Substitutions in a minibinder against a bacterial PilZ domain-containing protein

The binder covers a surface of a bacterial PilZ domain-containing protein made up of strand and loop residues near the N terminus and one face of a helix near the C terminus. The binder itself is a 77-residue minibinder with two helices. Nothing here is measured in a laboratory: all structures are computed, and each effect is judged from the predicted interface.

Target sequence: MAQIEYATSSYKTPFHHRILANMPVKVSWTDDETGKRISVTGTTENIGESSALVNLEVLPPVGSEVRLRVMEEDKAIIDVTTRVIRVERDPSKPLAALSVLQNLKKWKTTAMEAAERWVTRHWQLNYEEEWVN

Starting binder sequence: NFKGLSKKKKKKVQKLLIQLIIEFQNFYLAYQDFVMLIQRLTSSEEKEELIRAFEKEIEKFERNVSKIMRKLEKVLQ

The predicted pose of the binder on its target:
């Protein structure tokens, strides 16, 4: 029996803190028809306190559980199970909205801090190069 | 004057500006959510709850920006 405590994003706190960052991710799940693992790389569009919006060339089924690994410097800094809340089938930018199911406190501190580092690095690259040159 | 600062103070200013960028990005996303949701709600009670929640988000944003601005002012003196 599935334990569903509440919809964290829709009923208790509709305005969650999110950071716009384009971080590499690896997303994997089991294909229901073949039983084989599908693994896709992509990038985040944003990272929230219990969520990530990701751009993926192959979209997982809505409602499915997928493994999300956020990458920093070619290493998985966090590895969590998420649920696909929705997909947007825009051919130019396919998107999946993922809700983190477990280890939420670790996600908040690790993924949000990494997103802040990404913003910092992006700022440094854009402005330090201008100042040096 | 930003260009007359020591390297240590330049780094502190950069950190504060990054925090400010993140605050504005977050508020922009909250605003987009609010606009989308308020247009789709039909219950006046739900609309009032959403408005109150967004007002709290505005207050949080204003407090956070004010804190960052005071820190920037201190560093730039």
């Amino acid at each position: 029996m599935a334990q569903i405590e509440y919809a964290t994003s829709s009923y208790k706190t509709p305005f969650h803190h999110r950071i716009l960052a384009n971080m590499p991710v690896k997303v994997s799940w089991t294909d229901d028809e073949t039983g084989k693992r599908i693994s896709v790389t992509g990038t985040t569009e944003n990272i929230g306190e219990s969520s990530a919006l990701v751009n993926l060339e192959v979209l997982p089924p809505v409602g499915s559980e997928v493994r999300l690994r956020v990458m920093e410097e070619d290493k998985a800094i966090i590895d969590v199970t998420t649920r696909v809340i929705r997909v947007e089938r825009d051919p130019s930018k396919p998107l999946a909205a993922l809700s983190v199911l477990q280890n939420l406190k670790k996600w908040k501190t690790t993924a949000m801090e990494a997103a802040e580092r990404w913003v910092t690095r992006h700022w440094q690259l854009n402005y330090e190069e201008e100042w040096v040159n | 004057n930003f260009k007359g600062l020591s390297k240590k103070k330049k780094k502190k200013v950069q950190k504060l500006l990054i925090q400010l960028i993140i605050e504005f990005q977050n508020f922009y996303l909250a605003y987009q959510d609010f606009v989308m949701l308020i247009q789709r709600l039909t219950s006046s009670e739900e609309k009032e709850e959403l408005i109150r929640a967004f007002e709290k988000e505005i207050e949080k944003f204003e407090r956070n920006v004010s804190k960052i601005m005071r820190k920037l002012e201190k560093v730039l003196q």

In the starting model, the binder's first helix runs from target V119 and W123 past H17, R18 and L20, and both helices meet target F15. Each candidate carries a substitution in the best design so far and is compared with that design.

Of the starting design and the Q14M candidate, neither is predicted to be the better binder. Q14, in the first helix, only grazes target W123, whereas methionine rests against target W131. The new contact brings no evident benefit, and Q14 stays.

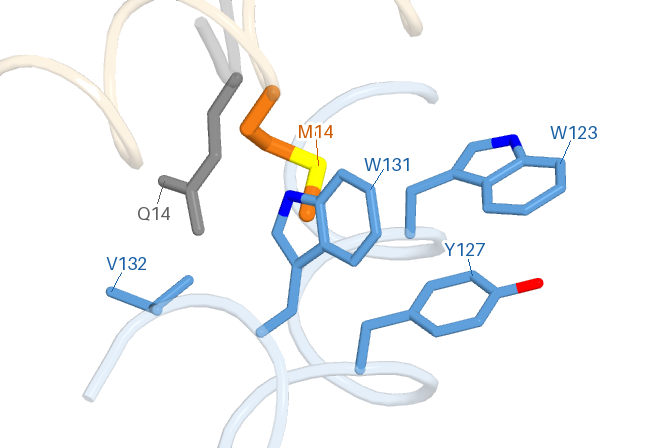
Q14M is shown with the old side chain in gray, the new one in orange, and target W123, Y127, W131 and V132 in blue. Dashes in these pictures mark polar contacts in a single prediction; the text goes by what most predictions agree on, which may be fewer bonds.

The binder bearing F54V is expected to engage the target about as tightly as the starting design does. Valine still reaches target F15 from the second helix. Elsewhere, binder M36, L37 and R40 pick up target R86, Y11 and Y6, respectively, while the backbone of binder L29 loses its hydrogen bond to target R18. The substitution is not kept.

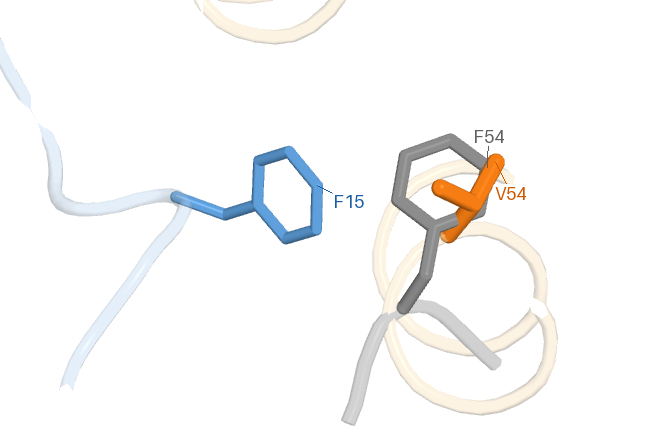
F54V is shown beside target F15.

With L29F, the binder is predicted to grip the target worse. Both side chains lie against target R18 and L20 from the first helix, but the backbone hydrogen bond to R18 disappears. F54V loses that bond without a net penalty, so the fit of the bulkier ring may be the more important cause. L29 stays.

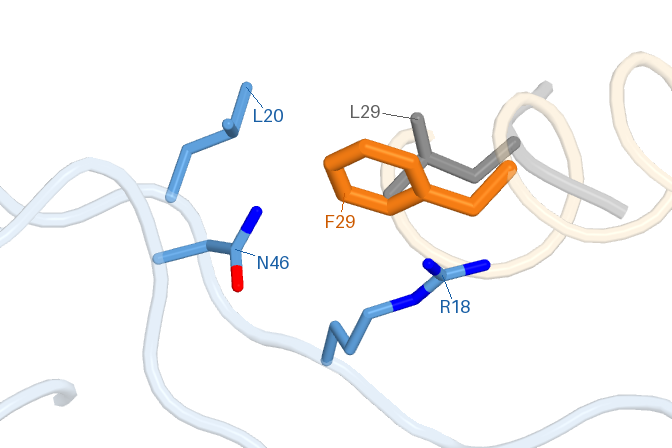
L29F is shown with target R18, L20 and N46.

Between the D33W candidate and the starting design, the better predicted binder is the starting design. D33, in the first helix, touches target F15 and forms a salt bridge with target R18. Tryptophan cannot supply that charge pairing, although its placement is too uncertain for its contacts to be described.

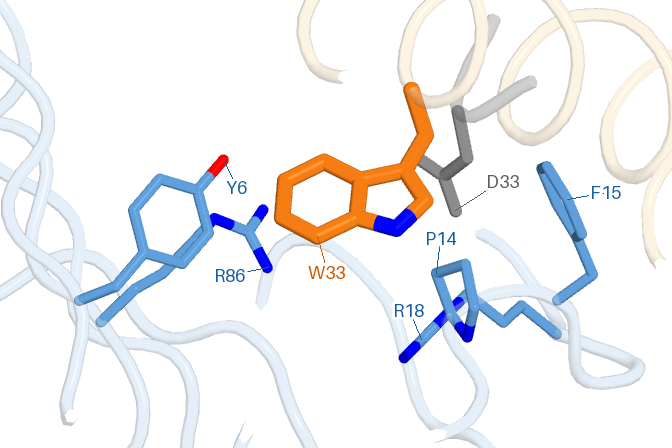
D33W is shown with target Y6, P14, F15, R18 and R86.

The binder bearing D33A is modelled as engaging the target less tightly than the starting design does. Alanine still touches target F15, but target R18 loses both the salt bridge and its hydrogen bond to the binder's L29 backbone. Since a small and a large neutral replacement both fall short, the negative charge probably matters, and D33 is retained.

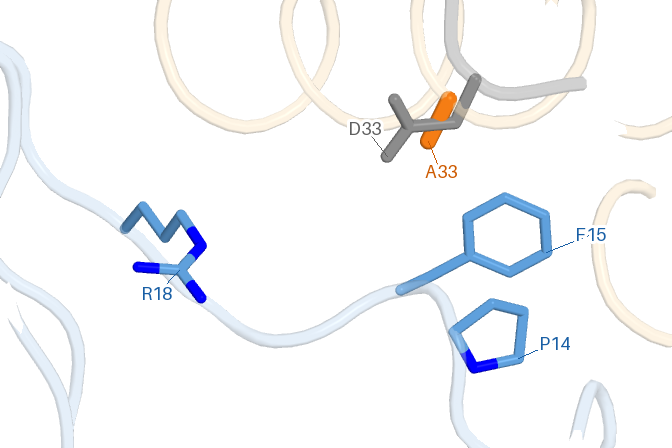
D33A is shown with target P14, F15 and R18.

With I18E, the predicted grip on the target weakens. I18, in the first helix, sits against V119 and W123 on the target's helix. Glutamate keeps W123 and trades V119 for a hydrogen-bonded contact with target T120, while binder L37 gains target Y11. These gains apparently fail to repay the cost of placing a charge on a largely nonpolar patch, and I18 stays.

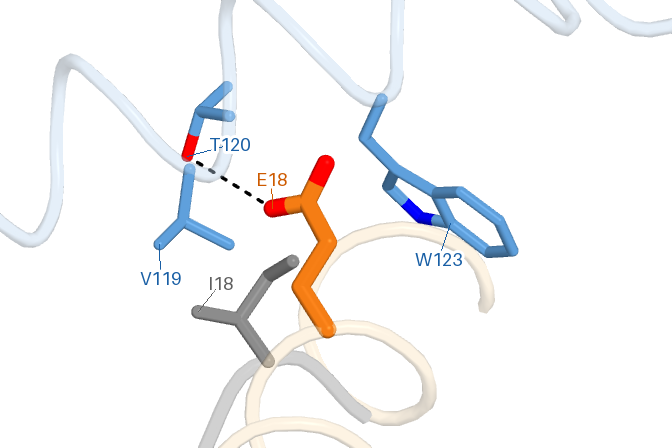
I18E is shown with target V119, T120 and W123.

Of the starting design and the N26S candidate, the better predicted binder is the candidate. In the middle of the first helix, asparagine and serine both touch target H17 and hydrogen bond to it and to the backbone of target R18. The shorter side chain may make these bonds more comfortably, but the contacts alone do not explain the gain. N26S is carried forward.

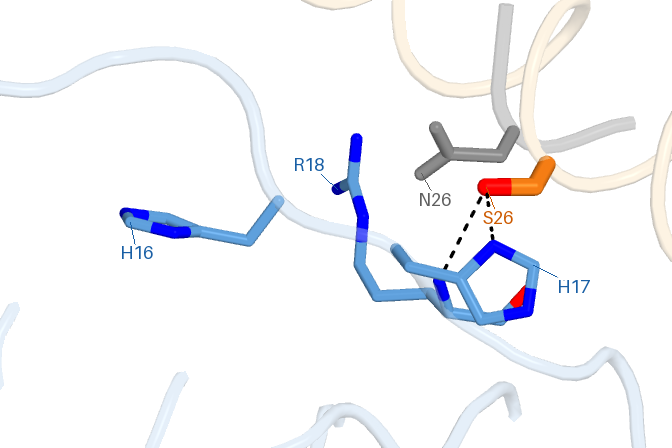
N26S is shown with target H16, H17 and R18.

The binder bearing A30N is expected to engage the target more tightly than the best design so far does. One helical turn beyond binder S26, alanine contacts only target F15. Asparagine preserves that contact and adds hydrogen bonds to target R18 and the backbone of target H16. These plausibly outweigh a lost contact between binder L17 and target W131. The best design so far now carries N26S/A30N.

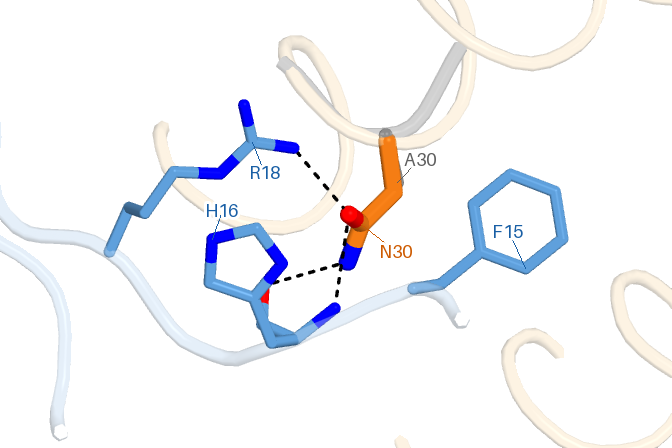
A30N is shown with target F15, H16 and R18.

With K11R, the modelled grip is about the same. Neither basic side chain, early in the first helix, holds a lasting contact with the target. Binder L17 regains target W131 while binder L37 loses target Y11, and the substitution is set aside.

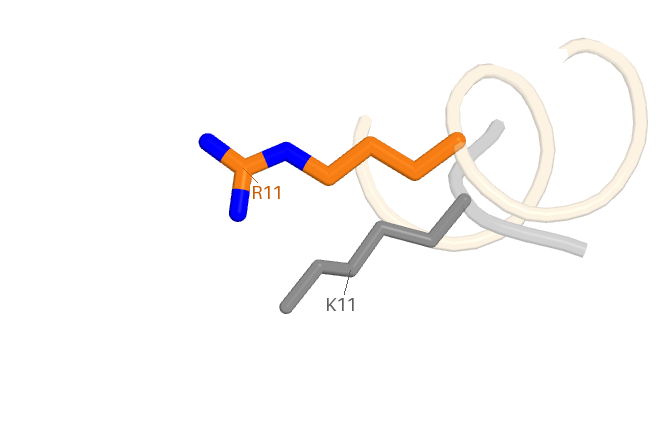
K11R is shown with no target residue near enough to draw.

Between the F2W candidate and the best design so far, the prediction favors neither. F2, in the binder's N-terminal loop, touches target W131 in the starting model but has no persistent contact in the N26S/A30N design. Tryptophan finds none either, and F2 stays.

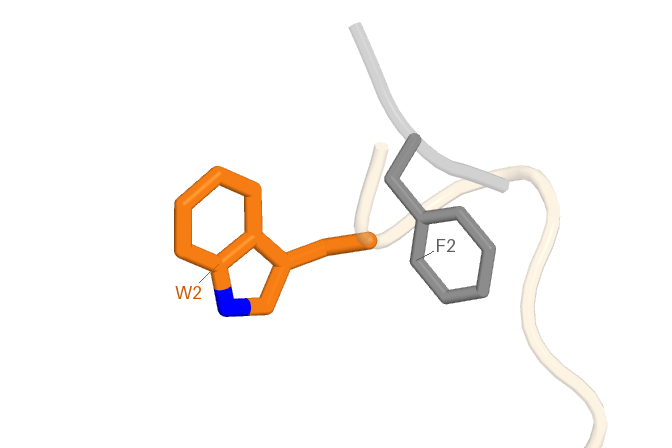
F2W is shown with the old binder laid onto the new pose and no target residue near enough to draw.

The binder bearing Q14G is predicted to hold the target about as tightly as the best design so far does. In that design Q14 leans on target W123. Glycine gives this up, and binder L37 also parts from target Y11, suggesting that neither contact is essential. The substitution is not adopted.

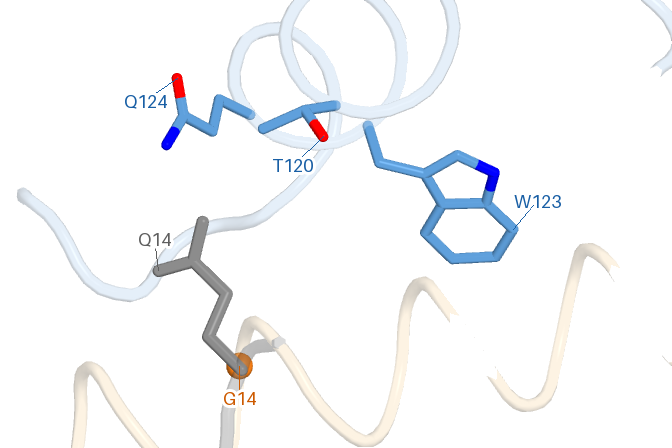
Q14G is shown with target T120, W123 and Q124.

With R40K, the binder is expected to grip the target much as before. R40, late in the first helix, lies against target Y6, whereas lysine keeps the charge without a settled contact. The Y6 contact therefore seems to contribute little, and R40 stays.

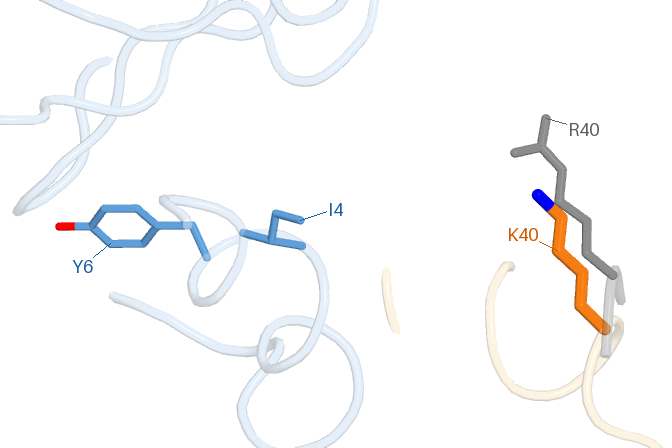
R40K is shown with target I4 and Y6.

Of the best design so far and the E23T candidate, neither is computed to bind better. E23, in the first helix, only brushes target H17, and threonine makes no consistent contact. An added contact between binder Q14 and target Q124 brings no clear advantage, and the substitution is dropped.

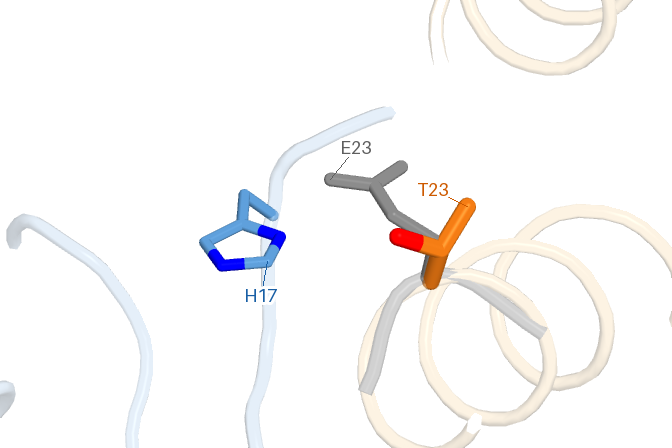
E23T is shown beside target H17.

The binder bearing E46D engages the target, in the prediction, about as tightly as the best design so far does. E46, early in the second helix, is just within reach of target Y11, and the shorter aspartate loses even that marginal contact. E46 is retained.

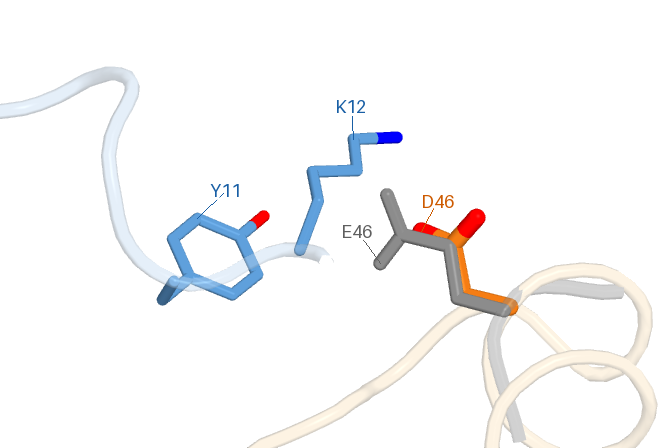
E46D is shown with target Y11 and K12.

With E23L, the predicted grip is essentially unchanged. Like threonine, leucine gives up the glancing contact with target H17 and finds no other partner. Acidic, polar and nonpolar residues fare alike here, which suggests that the position is peripheral. E23 stays.

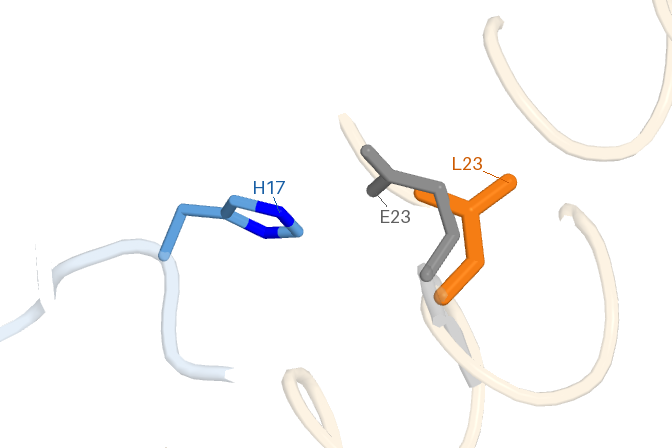
E23L is shown beside target H17.

Between the L37F candidate and the best design so far, neither emerges as the better predicted binder. Leucine, late in the first helix, meets target Y11, whereas phenylalanine meets target P14, which binder D33 now also touches. One loop contact appears to stand in for another, and L37 is kept.

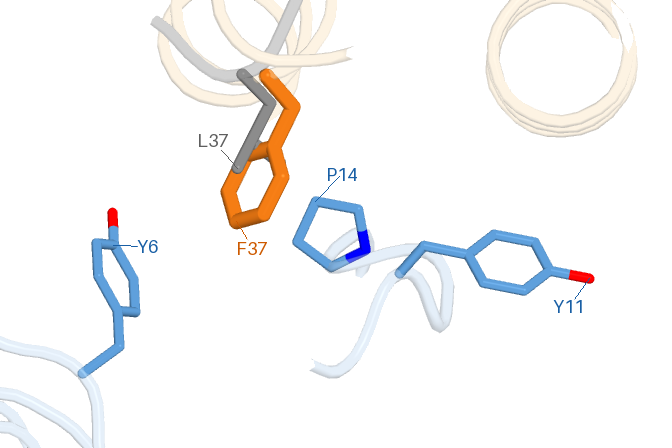
L37F is shown with target Y6, Y11 and P14.

The binder bearing F54G is predicted to engage the target far less tightly than the best design so far does. Phenylalanine presses against target F15, which glycine scarcely reaches. Binder I22 also loses target I19, although binder L17 and S26 gain packing against target W131 and R18, respectively. Because valine is tolerated here in the starting design, the likely requirement is some nonpolar bulk and not necessarily a ring. Glycine may also destabilize the second helix. F54 stays.

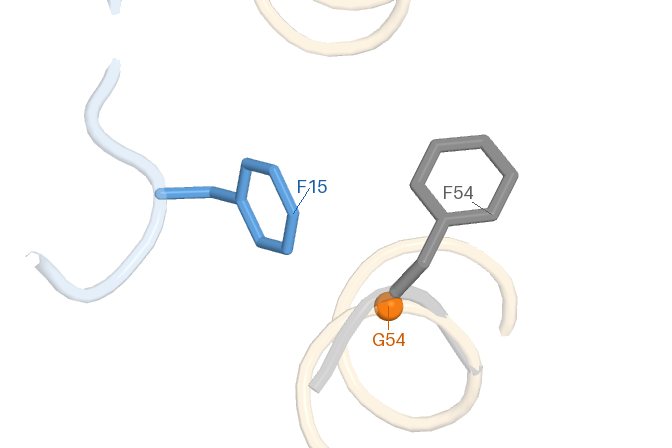
F54G is shown beside target F15.

The best design overall carries N26S/A30N. It is predicted to bind far better than the starting design, and its interface is modelled with confidence.

Final binder sequence: NFKGLSKKKKKKVQKLLIQLIIEFQSFYLNYQDFVMLIQRLTSSEEKEELIRAFEKEIEKFERNVSKIMRKLEKVLQ

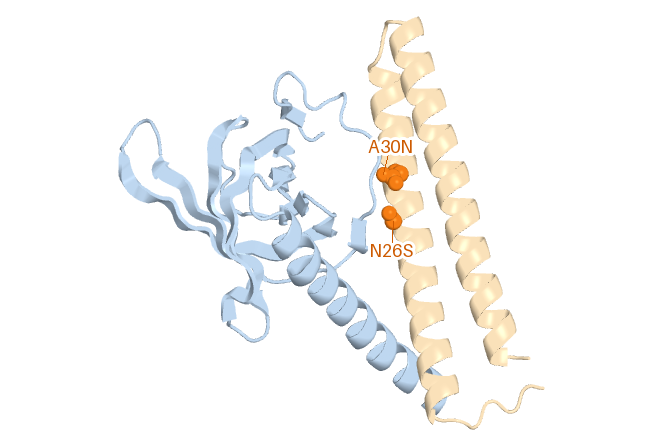
The final complex is shown with the target in pale blue, the binder in pale orange, and the N26S/A30N side chains as orange spheres.

For this target, the predictions favor a row of polar side chains on the binder's first helix, facing target H16, H17 and R18. These are a small hydrogen-bonding serine at position 26, an asparagine at 30 that reaches R18 and the H16 backbone, and an aspartate at 33 that pairs with R18. Around them, the predictions favor nonpolar packing: binder I18 against the target helix at W123, L29 against target R18 and L20, and a hydrophobic side chain at 54 against target F15. Binder F34, L50, A53 and E57 also surround F15, but their contributions are untested.

The substitutions tried at binder positions 2, 11, 14, 23, 37, 40 and 46 make little predicted difference. The changes to avoid, according to the predictions, are removing the charge at 33, placing an acid at 18, enlarging L29 to phenylalanine and, most of all, stripping the side chain from position 54.